Improving an antibody Fv against the anti-sigma F factor of Carboxydothermus

The target is anti-sigma F factor from the bacterium Carboxydothermus, a protein that holds the sporulation sigma factor F inactive; the chain used here may be one domain of it. The binder is an antibody Fv, with a heavy chain (H:) and a light chain (L:). Residues without a prefix belong to the target, and antibody numbering simply runs along each chain as shown.

Target sequence: MKHNYFNLTIPALKENIGLVRIVVAAFAAQKDLTLPDLDDIKVAVSEAVTNSIVHGYGNNPGEIKVNGYFTEEGMYIEVIDFGKGIEREKIREKMVLDPEDEHPGLGFLFMQSLMDRVEIVPMERGTKVILFKRILKDNRTV

Starting design: VH: EVQLVESGGGLVQPGGSLRLSCAASGFTFSDYFMSWVRQAPGKGPEWVANINQEGDWIHYVDSVKGRFTISRDNAKNSLYLQMNSLRAEDTAVYYCARSPRPYAPFDYWGQGTLVTVSS VL: DIQMTQSPSSLSASVGDRVTVTCRASEFVSILLNWYQQKPGKAPKVLIYAASYLVSGVPSRFSGSGSGTDFTLTISSLQPEDFATYYCQQSRGGTSTFGQGTKLEIK

Structure prediction before any mutation:
Amino acid sequence: MKHNYFNLTIPALKENIGLVRIVVAAFAAQKDLTLPDLDDIKVAVSEAVTNSIVHGYGNNPGEIKVNGYFTEEGMYIEVIDFGKGIEREKIREKMVLDPEDEHPGLGFLFMQSLMDRVEIVPMERGTKVILFKRILKDNRTV
Amino acid sequence: EVQLVESGGGLVQPGGSLRLSCAASGFTFSDYFMSWVRQAPGKGPEWVANINQEGDWIHYVDSVKGRFTISRDNAKNSLYLQMNSLRAEDTAVYYCARSPRPYAPFDYWGQGTLVTVSS
Amino acid sequence: DIQMTQSPSSLSASVGDRVTVTCRASEFVSILLNWYQQKPGKAPKVLIYAASYLVSGVPSRFSGSGSGTDFTLTISSLQPEDFATYYCQQSRGGTSTFGQGTKLEIK
Repeated sequence: MKHNYFNLTIPALKENIGLVRIVVAAFAAQKDLTLPDLDDIKVAVSEAVTNSIVHGYGNNPGEIKVNGYFTEEGMYIEVIDFGKGIEREKIREKMVLDPEDEHPGLGFLFMQSLMDRVEIVPMERGTKVILFKRILKDNRTV
Repeated sequence: EVQLVESGGGLVQPGGSLRLSCAASGFTFSDYFMSWVRQAPGKGPEWVANINQEGDWIHYVDSVKGRFTISRDNAKNSLYLQMNSLRAEDTAVYYCARSPRPYAPFDYWGQGTLVTVSS
Repeated sequence: DIQMTQSPSSLSASVGDRVTVTCRASEFVSILLNWYQQKPGKAPKVLIYAASYLVSGVPSRFSGSGSGTDFTLTISSLQPEDFATYYCQQSRGGTSTFGQGTKLEIK
């Protein structure tokens, strides 16, 4: 089945977090999602892009790819960097000690609380974060 | 030491305007979401508005939409709340509060500034 | 808007007692629920975030539990400094709502 999609490539710059948020929100708004659901998606995507900039590239130059697509079940957003990647041990630790700290485990916890599925895929070079939000039958059919 | 210092409160008539300021120090202001939270006498806190690090993602509680404007100046480490068309129900202590994320708790609060809207 | 309902609205207890305060959201908020303590004349102070995670420096007698719509704050052995008003706060979706509060008074 063919569903709508987008592919975005941007420099890993903090000012581009807002750009990604706008693109993803506009893409998600094609479906009848609630305002809280749209805000959940915006938060999760912002966390994923921030992780790529701060932890993936250490605020050094690099690129981030953001891909969105729909399926029968809902919407996927993928955030891909080619930075230093994330160690498997750090993913499993999930150490949430202080909300002030910029810690990958904290961001992952909150992404999981906002999205229906979250997967962090270490790559040979960089990291892929897969975000999924279920889209139920729209309420406009009632 | 993290400090948030609110100012600009006072007595104002209904329909009037006030501009609140919050001076931040002891942390990297531009790394944090900032919020205004108000507390009417004898009542619990009410979140009013927030603004992200870059100033391009803003939310308001419904009761203040169109009347209040949150803004920030990262070069001056300052947060602002422009309050127009004030009503008696806006009477409260207004707190400046920070959070590292929109979903995170408010980990530091200022001392508050009192706004009284009365004839 | 997501409404947050706390109960009880007030509670009398003695030092050493186990105290439980509940908070119910009108809509699903996942674990995006924080607990605050407020003493007279002071701003609220966060105790627990993400329903169950203790803020650094908060005594271990405080604990939180719950997910979805129903949440609980527990103080396992009440101390004199714990007499205050307690608020829950949902933080889903970039907006926020506080409960009306639970005043904990000395018996």

The site combines helices with the loop from Met95 to Pro104. Val43, Leu109, Phe110 and Leu114 offer greasy surface. Around them lie acids, including Asp37, Asp39, Asp40, Glu47, Asp98 and Glu102, and a few bases, such as Lys14, Arg21 and Lys42. In the starting model the heavy chain reaches Arg21, Lys42, Val43 and Glu47, while the light chain covers Leu109, Phe110 and Ser113 and sets L:Arg92 against Asp37 and Asp40.

The structures here are models, and the binding outcomes are computed estimates drawn from them; nothing has been measured. Each step is compared with the current lead, the best design so far.

The first step is L:A50K + L:G93T, in CDR-L2 and CDR-L3. The pair is predicted to be severely damaging, so the starting design remains the current lead. L:Ala50 is a small residue resting against Phe110, and L:Gly93 only grazes Asp39 and Asp40. Neither replacement is placed reliably by the model, so no new contacts can be read. One plausible reason is that a long, charged lysine suits the greasy surface of Phe110 poorly, but the two swaps are not separated.

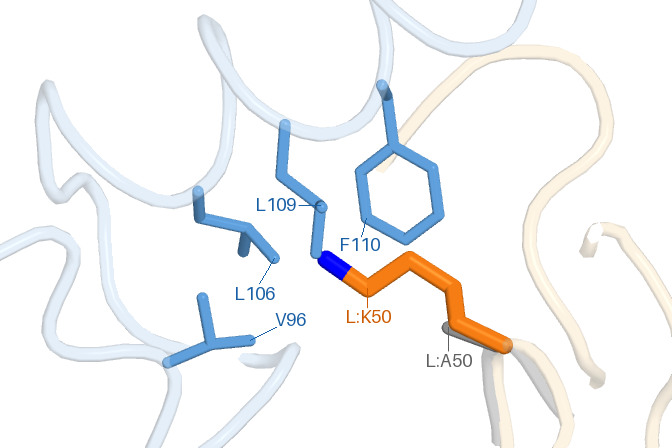
Close-up of L:A50K laid onto the earlier design's pose, with the old side chain in gray, the new one in orange and target residues Val96, Leu106, Leu109 and Phe110 in blue. Here and below, any dashes link polar atoms that lie close in one sampled model; the discussion ignores those that don't recur across predictions.

The next step is L:R92Y, in CDR-L3. Predicted affinity falls sharply, and the current lead is unchanged. L:Arg92 forms salt bridges with Asp37 and Asp40, at the cost of sitting near the like-charged Lys133. The position of the tyrosine is not modelled with confidence. Since tyrosine carries no positive charge, the likely loss is the attraction to those two acids.

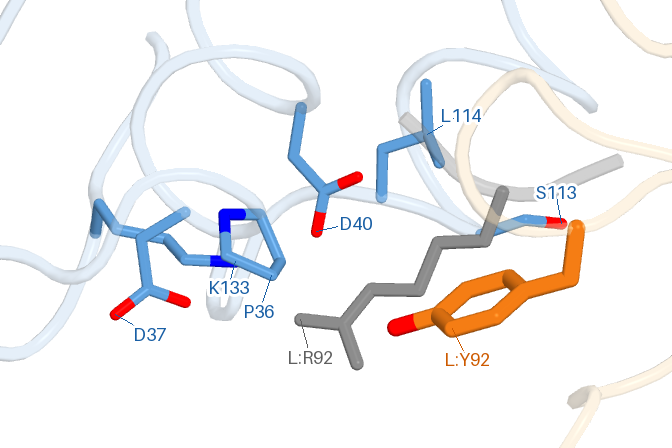
Close-up of L:R92Y with target residues Pro36, Asp37, Asp40, Ser113, Leu114 and Lys133.

Step three is L:L32F, in CDR-L1. The modelled interface improves, and this swap is carried forward in the new current lead. L:Leu32 lies against Phe110 and Leu114; L:Phe32 keeps both and adds Ser113. The larger aromatic side chain probably fills this greasy patch better. The pose also shifts, though: H:Tyr103 exchanges its contacts with Glu47 for a hydrogen bond to Asp40 and a contact with Leu114, so the gain may not come from position 32 alone.

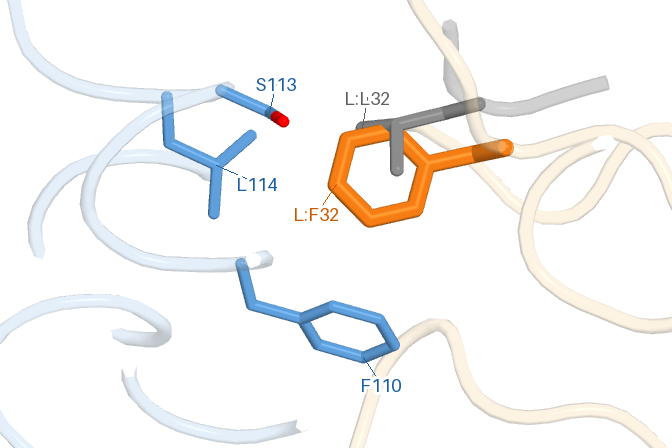
Close-up of L:L32F with target residues Phe110, Ser113 and Leu114.

Step four is L:Y53F, in CDR-L2. It is predicted to be tolerated, with no real change, and the current lead keeps its tyrosine. Both side chains rest against Leu109. The swap removes only a hydroxyl group, which has no visible partner on the target, so the aromatic ring is probably what counts here.

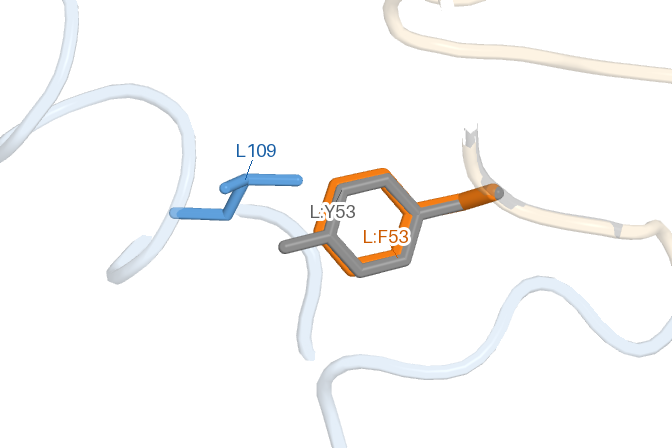
Close-up of L:Y53F, the old binder laid onto the new pose, with target residue Leu109.

Step five is L:I31V + L:Y49R, in CDR-L1 and the light-chain framework. Predicted affinity neither rises nor falls noticeably, and neither swap is kept. L:Ile31 touches Leu109 and Ser113, whereas the shorter valine only brushes Ser113. L:Tyr49 lies on Leu106; L:Arg49 does too, and its side chain adds a hydrogen bond to the backbone of Pro99. The pose moves, bringing L:Tyr53 against Pro99. Gains at one position may offset losses at the other, but the pair cannot show this.

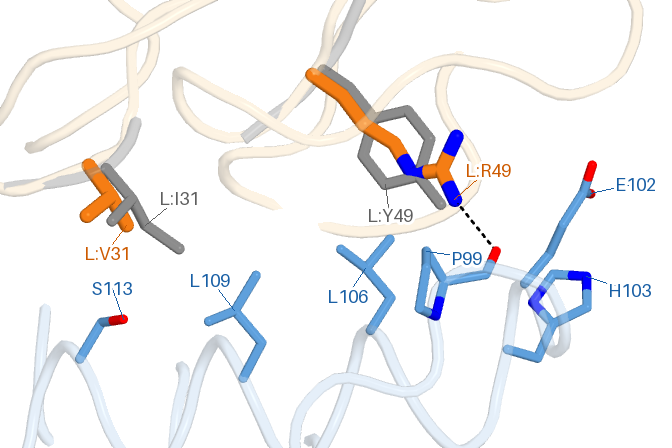
Close-up of L:Y49R and L:I31V with target residues Pro99, Glu102, His103, Leu106, Leu109 and Ser113.

Step six is H:F33L + H:P102I, in CDR-H1 and CDR-H3. The new version is expected to be a stronger binder, and both swaps go into the current lead. Position 33 has no lasting contact with the target before or after. Position 102 rests against Val43 either way, as proline and then as isoleucine. The contact list therefore does not explain the improvement, nor does it say which swap matters.

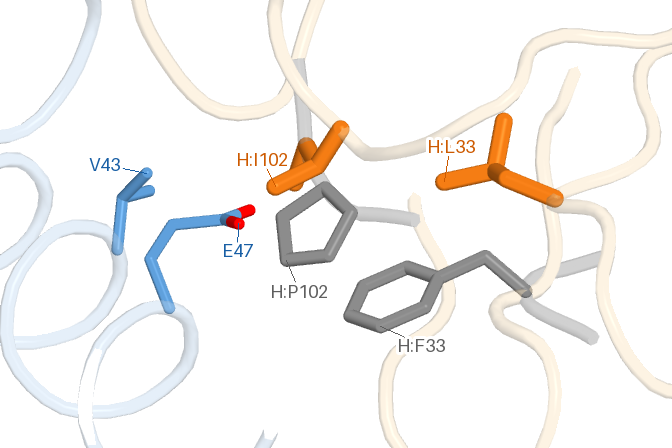
Close-up of H:P102I and H:F33L with target residues Val43 and Glu47.

Step seven is H:D31N, in CDR-H1. The swap is predicted to be tolerated, and the current lead keeps aspartate. H:Asp31 makes a salt bridge with Lys14 but sits close to Glu102, which carries the same charge. H:Asn31 hydrogen-bonds to both. Losing the charge probably weakens the attraction and relieves the repulsion, which would fit the even result.

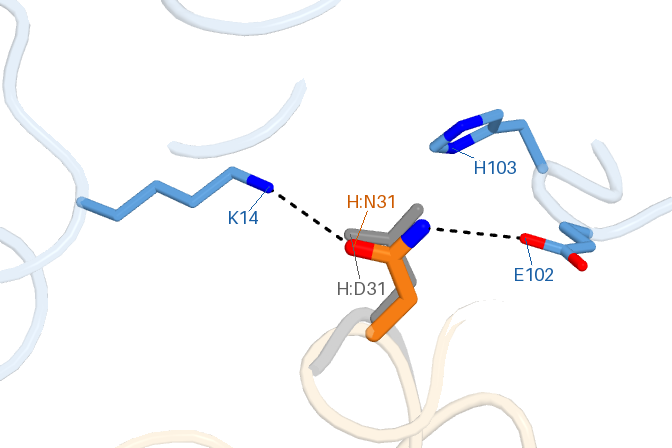
Close-up of H:D31N with target residues Lys14, Glu102 and His103.

Step eight is H:Y32H + L:G94N, in CDR-H1 and CDR-L3. Predicted affinity is essentially unchanged, and the current lead stays as it is. H:Tyr32 touches Glu102, and its side chain hydrogen-bonds to the backbone of Asp101 and Glu102; H:His32 keeps only a glancing contact with Glu102. Position 94 grazes Asp39 in both forms. Elsewhere, H:Glu54 gains a salt bridge with Arg21 while H:Trp57 loses its contact with that residue. The new salt bridge may compensate for what is lost.

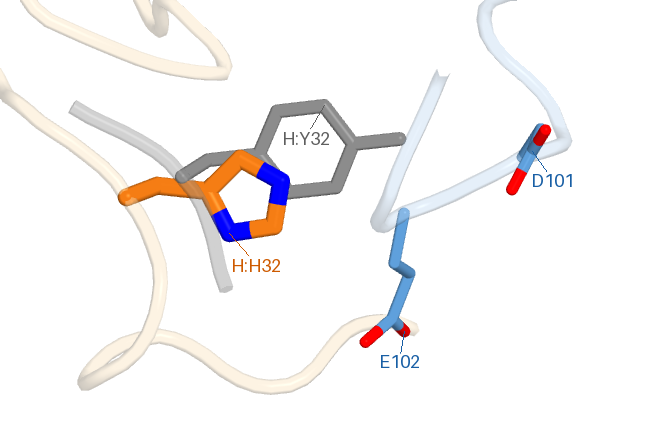
Close-up of H:Y32H with target residues Asp101 and Glu102.

Step nine is H:T28H + H:R101N, in CDR-H1 and CDR-H3. Together they are predicted to be highly damaging, and neither is kept. H:Thr28 hydrogen-bonds to Glu102, while H:His28 merely rests against it. H:Arg101 has a salt bridge with Glu47, a side-chain hydrogen bond to the backbone of Pro104, and contacts with Leu106 and Phe110. H:Asn101 retains a hydrogen bond to Glu47 and the contact with Phe110. The shorter, uncharged side chain probably cannot replace arginine's reach and charge, although H:T28H may share the blame.

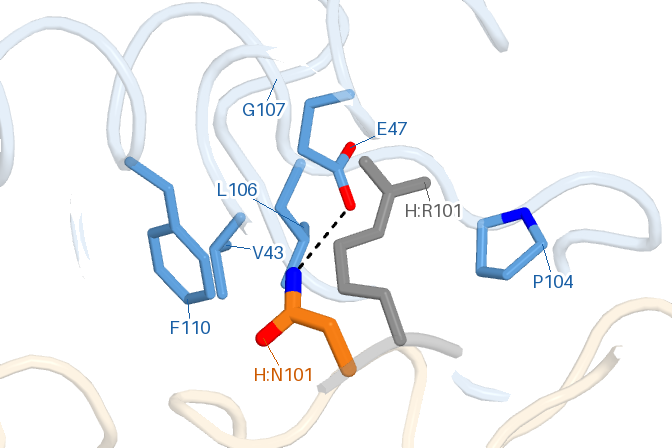
Close-up of H:R101N with target residues Val43, Glu47, Pro104, Leu106, Gly107 and Phe110.

Step ten is H:Y103K, in CDR-H3. The modelled interface holds level, and the current lead keeps tyrosine. H:Tyr103 hydrogen-bonds to Asp40 and lies against Val43, Phe110 and Leu114. H:Lys103 keeps the three greasy contacts and forms a salt bridge with Asp39 instead. Several hydrogen bonds to the loop at Leu97 and Pro99 disappear, while H:Pro100 gains a contact with Leu97. Lysine's charge suits the nearby acids, which may be why it can stand in for tyrosine.

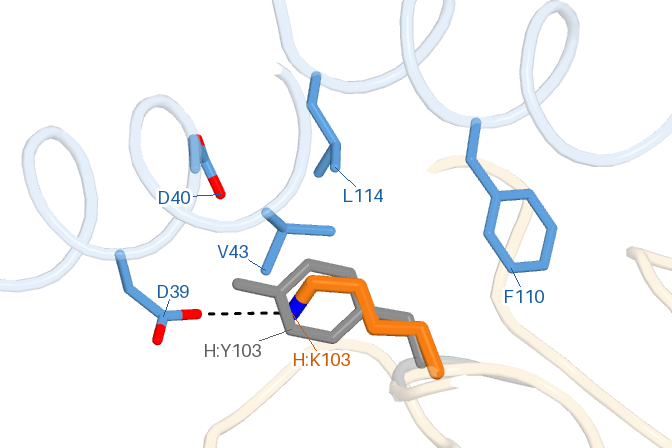
Close-up of H:Y103K with target residues Asp39, Asp40, Val43, Phe110 and Leu114.

Step eleven is H:W57Q + L:R92Y, in CDR-H2 and CDR-L3. This pair is expected to be a weaker binder, and the current lead stands. H:Trp57 spreads over Arg21, Lys42 and Val43; H:Gln57 only skims the first two. L:Arg92 has a salt bridge with Asp40, which L:Tyr92 replaces with a hydrogen bond. The contact between L:Ile31 and Leu109 also goes. Less buried surface and a lost charge pair both point the same way, but the shares are unknown.

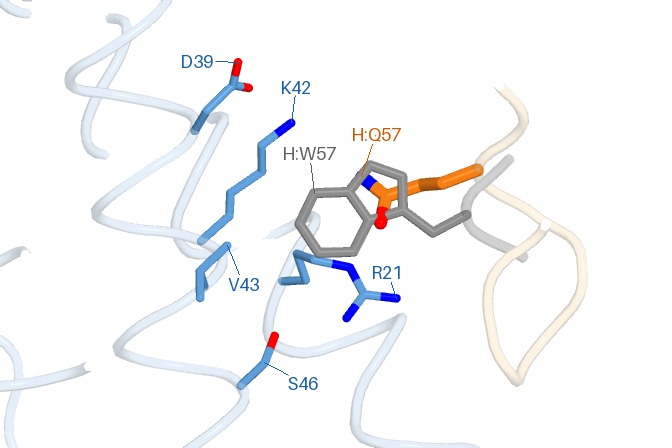
Close-up of H:W57Q with target residues Arg21, Asp39, Lys42, Val43 and Ser46.

Step twelve is L:S30N + L:S56K, in CDR-L1 and CDR-L2. The pair is predicted to be advantageous, and both swaps join the current lead. L:Ser30 scarcely meets Ser113, while the side chain of L:Asn30 hydrogen-bonds to that residue's backbone. Position 56 keeps its backbone-to-backbone hydrogen bond with Leu97 and its contact with Asp98, and lysine adds a salt bridge with Asp98. The added polar and charged contacts probably help, though the two swaps are not tested apart.

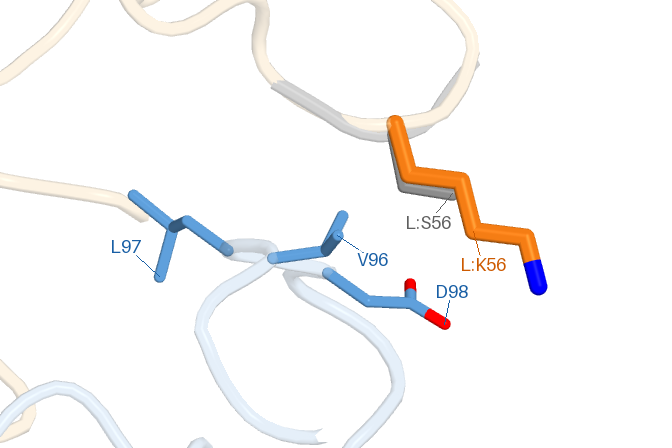
Close-up of L:S56K with target residues Val96, Leu97 and Asp98.

Step thirteen is H:W57Y + L:K56S, in CDR-H2 and CDR-L2, the second swap restoring the earlier serine. Predicted affinity decreases, and the current lead is retained. H:Trp57 covers Arg21, Lys42 and Val43, but H:Tyr57 holds no lasting contact with the target. L:Ser56 keeps the hydrogen bond to Leu97 and the contact with Asp98 but loses the salt bridge. Tyrosine is aromatic too, so tryptophan's greater size may matter at position 57; the lost charge pair could equally contribute.

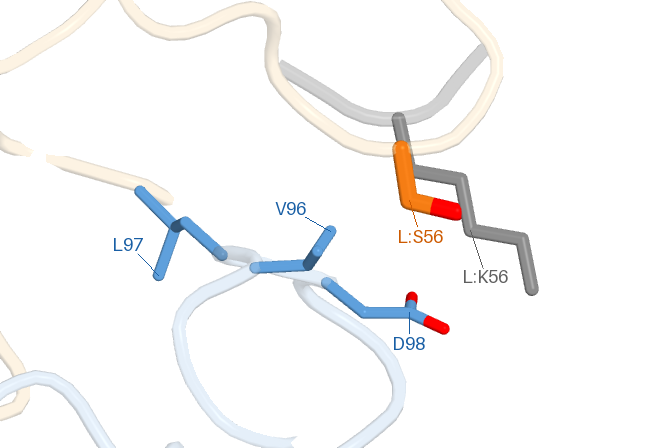
Close-up of L:K56S with target residues Val96, Leu97 and Asp98.

Step fourteen is H:N52K + H:R101N, in CDR-H2 and CDR-H3. The modelled interface deteriorates, and both swaps are dropped. H:Asn52 has only a passing contact with Arg21, and H:Lys52 puts a second positive charge beside it. H:Asn101 keeps the contact with Phe110 but loses the salt bridge with Glu47, the hydrogen bond to the backbone of Pro104 and the contact with Leu106. Repulsion at Arg21 and the loss of arginine's contacts are both reasonable suspects.

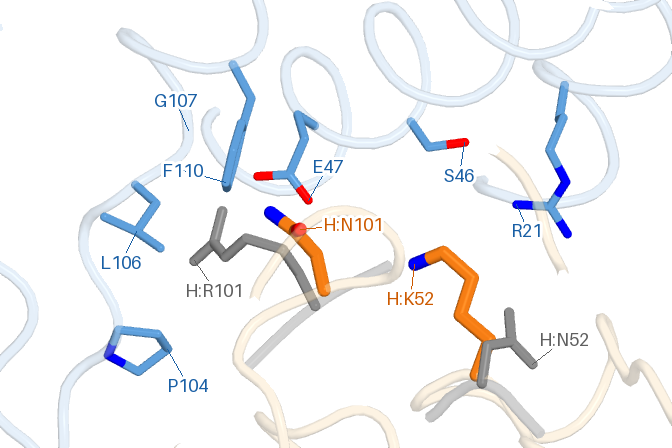
Close-up of H:R101N and H:N52K with target residues Arg21, Ser46, Glu47, Pro104, Leu106, Gly107 and Phe110.

Step fifteen is H:A104I + L:G93D, in CDR-H3 and CDR-L3. It is expected to be a far weaker binder, and the current lead does not change. H:Ala104 touches Phe110; H:Ile104 touches Leu97 and Leu106 as well. Yet H:Arg101 loses its contacts with Leu106 and Phe110, perhaps because the bulkier isoleucine crowds it out. L:Gly93 grazes Asp39, and L:Asp93 makes no lasting contact. The contribution of each swap remains open.

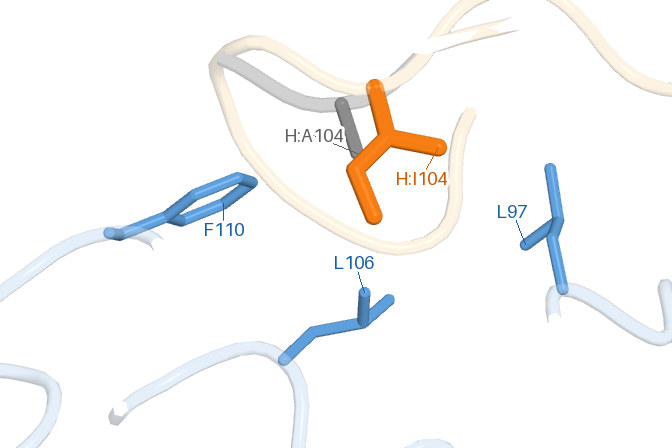
Close-up of H:A104I with target residues Leu97, Leu106 and Phe110.

The best design overall is therefore the lead from step twelve. It carries L:L32F, H:F33L, H:P102I, L:S30N and L:S56K, and is predicted to bind far more strongly than the starting design.

Final design: VH: EVQLVESGGGLVQPGGSLRLSCAASGFTFSDYLMSWVRQAPGKGPEWVANINQEGDWIHYVDSVKGRFTISRDNAKNSLYLQMNSLRAEDTAVYYCARSPRIYAPFDYWGQGTLVTVSS VL: DIQMTQSPSSLSASVGDRVTVTCRASEFVNIFLNWYQQKPGKAPKVLIYAASYLVKGVPSRFSGSGSGTDFTLTISSLQPEDFATYYCQQSRGGTSTFGQGTKLEIK

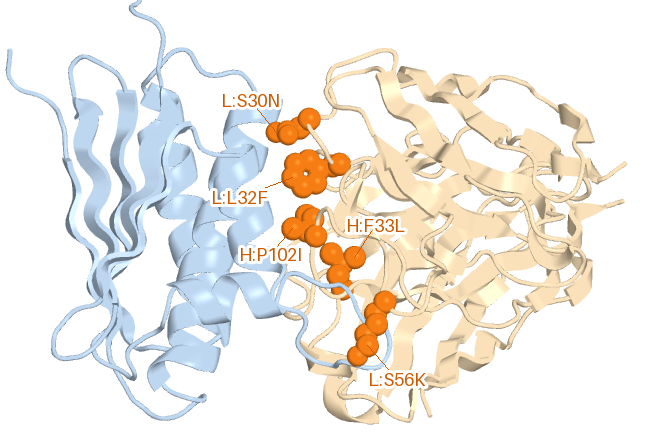
The whole final complex, with the target in pale blue, the binder in pale orange and the side chains that differ from the start as orange spheres.

Taken together, the predictions favor a binder that covers the greasy helical surface and pairs charges with the acids around it. L:32 favors a large aromatic against Phe110 and Leu114, and L:53 accepts either tyrosine or phenylalanine against Leu109. L:92 favors arginine facing Asp40: tyrosine is predicted to be harmful there alone, and again alongside H:W57Q. H:101 also appears to want arginine, for Glu47, Pro104 and Leu106, and H:57 a tryptophan over Arg21, Lys42 and Val43, but every test of these two positions included a second swap. Lysine at L:56, facing Asp98, and asparagine at L:30, near Ser113, are favored as a pair, as are isoleucine at H:102 and leucine at H:33, for reasons the contacts leave unclear. There is more freedom at H:31, where aspartate and asparagine come out alike, and at H:103, where tyrosine and lysine do. The predictions advise against trading the key arginines for shorter or uncharged side chains. They also urge caution with added positive charge beside Arg21, and with larger side chains at L:50, L:93 and H:104, where only paired swaps have been tried.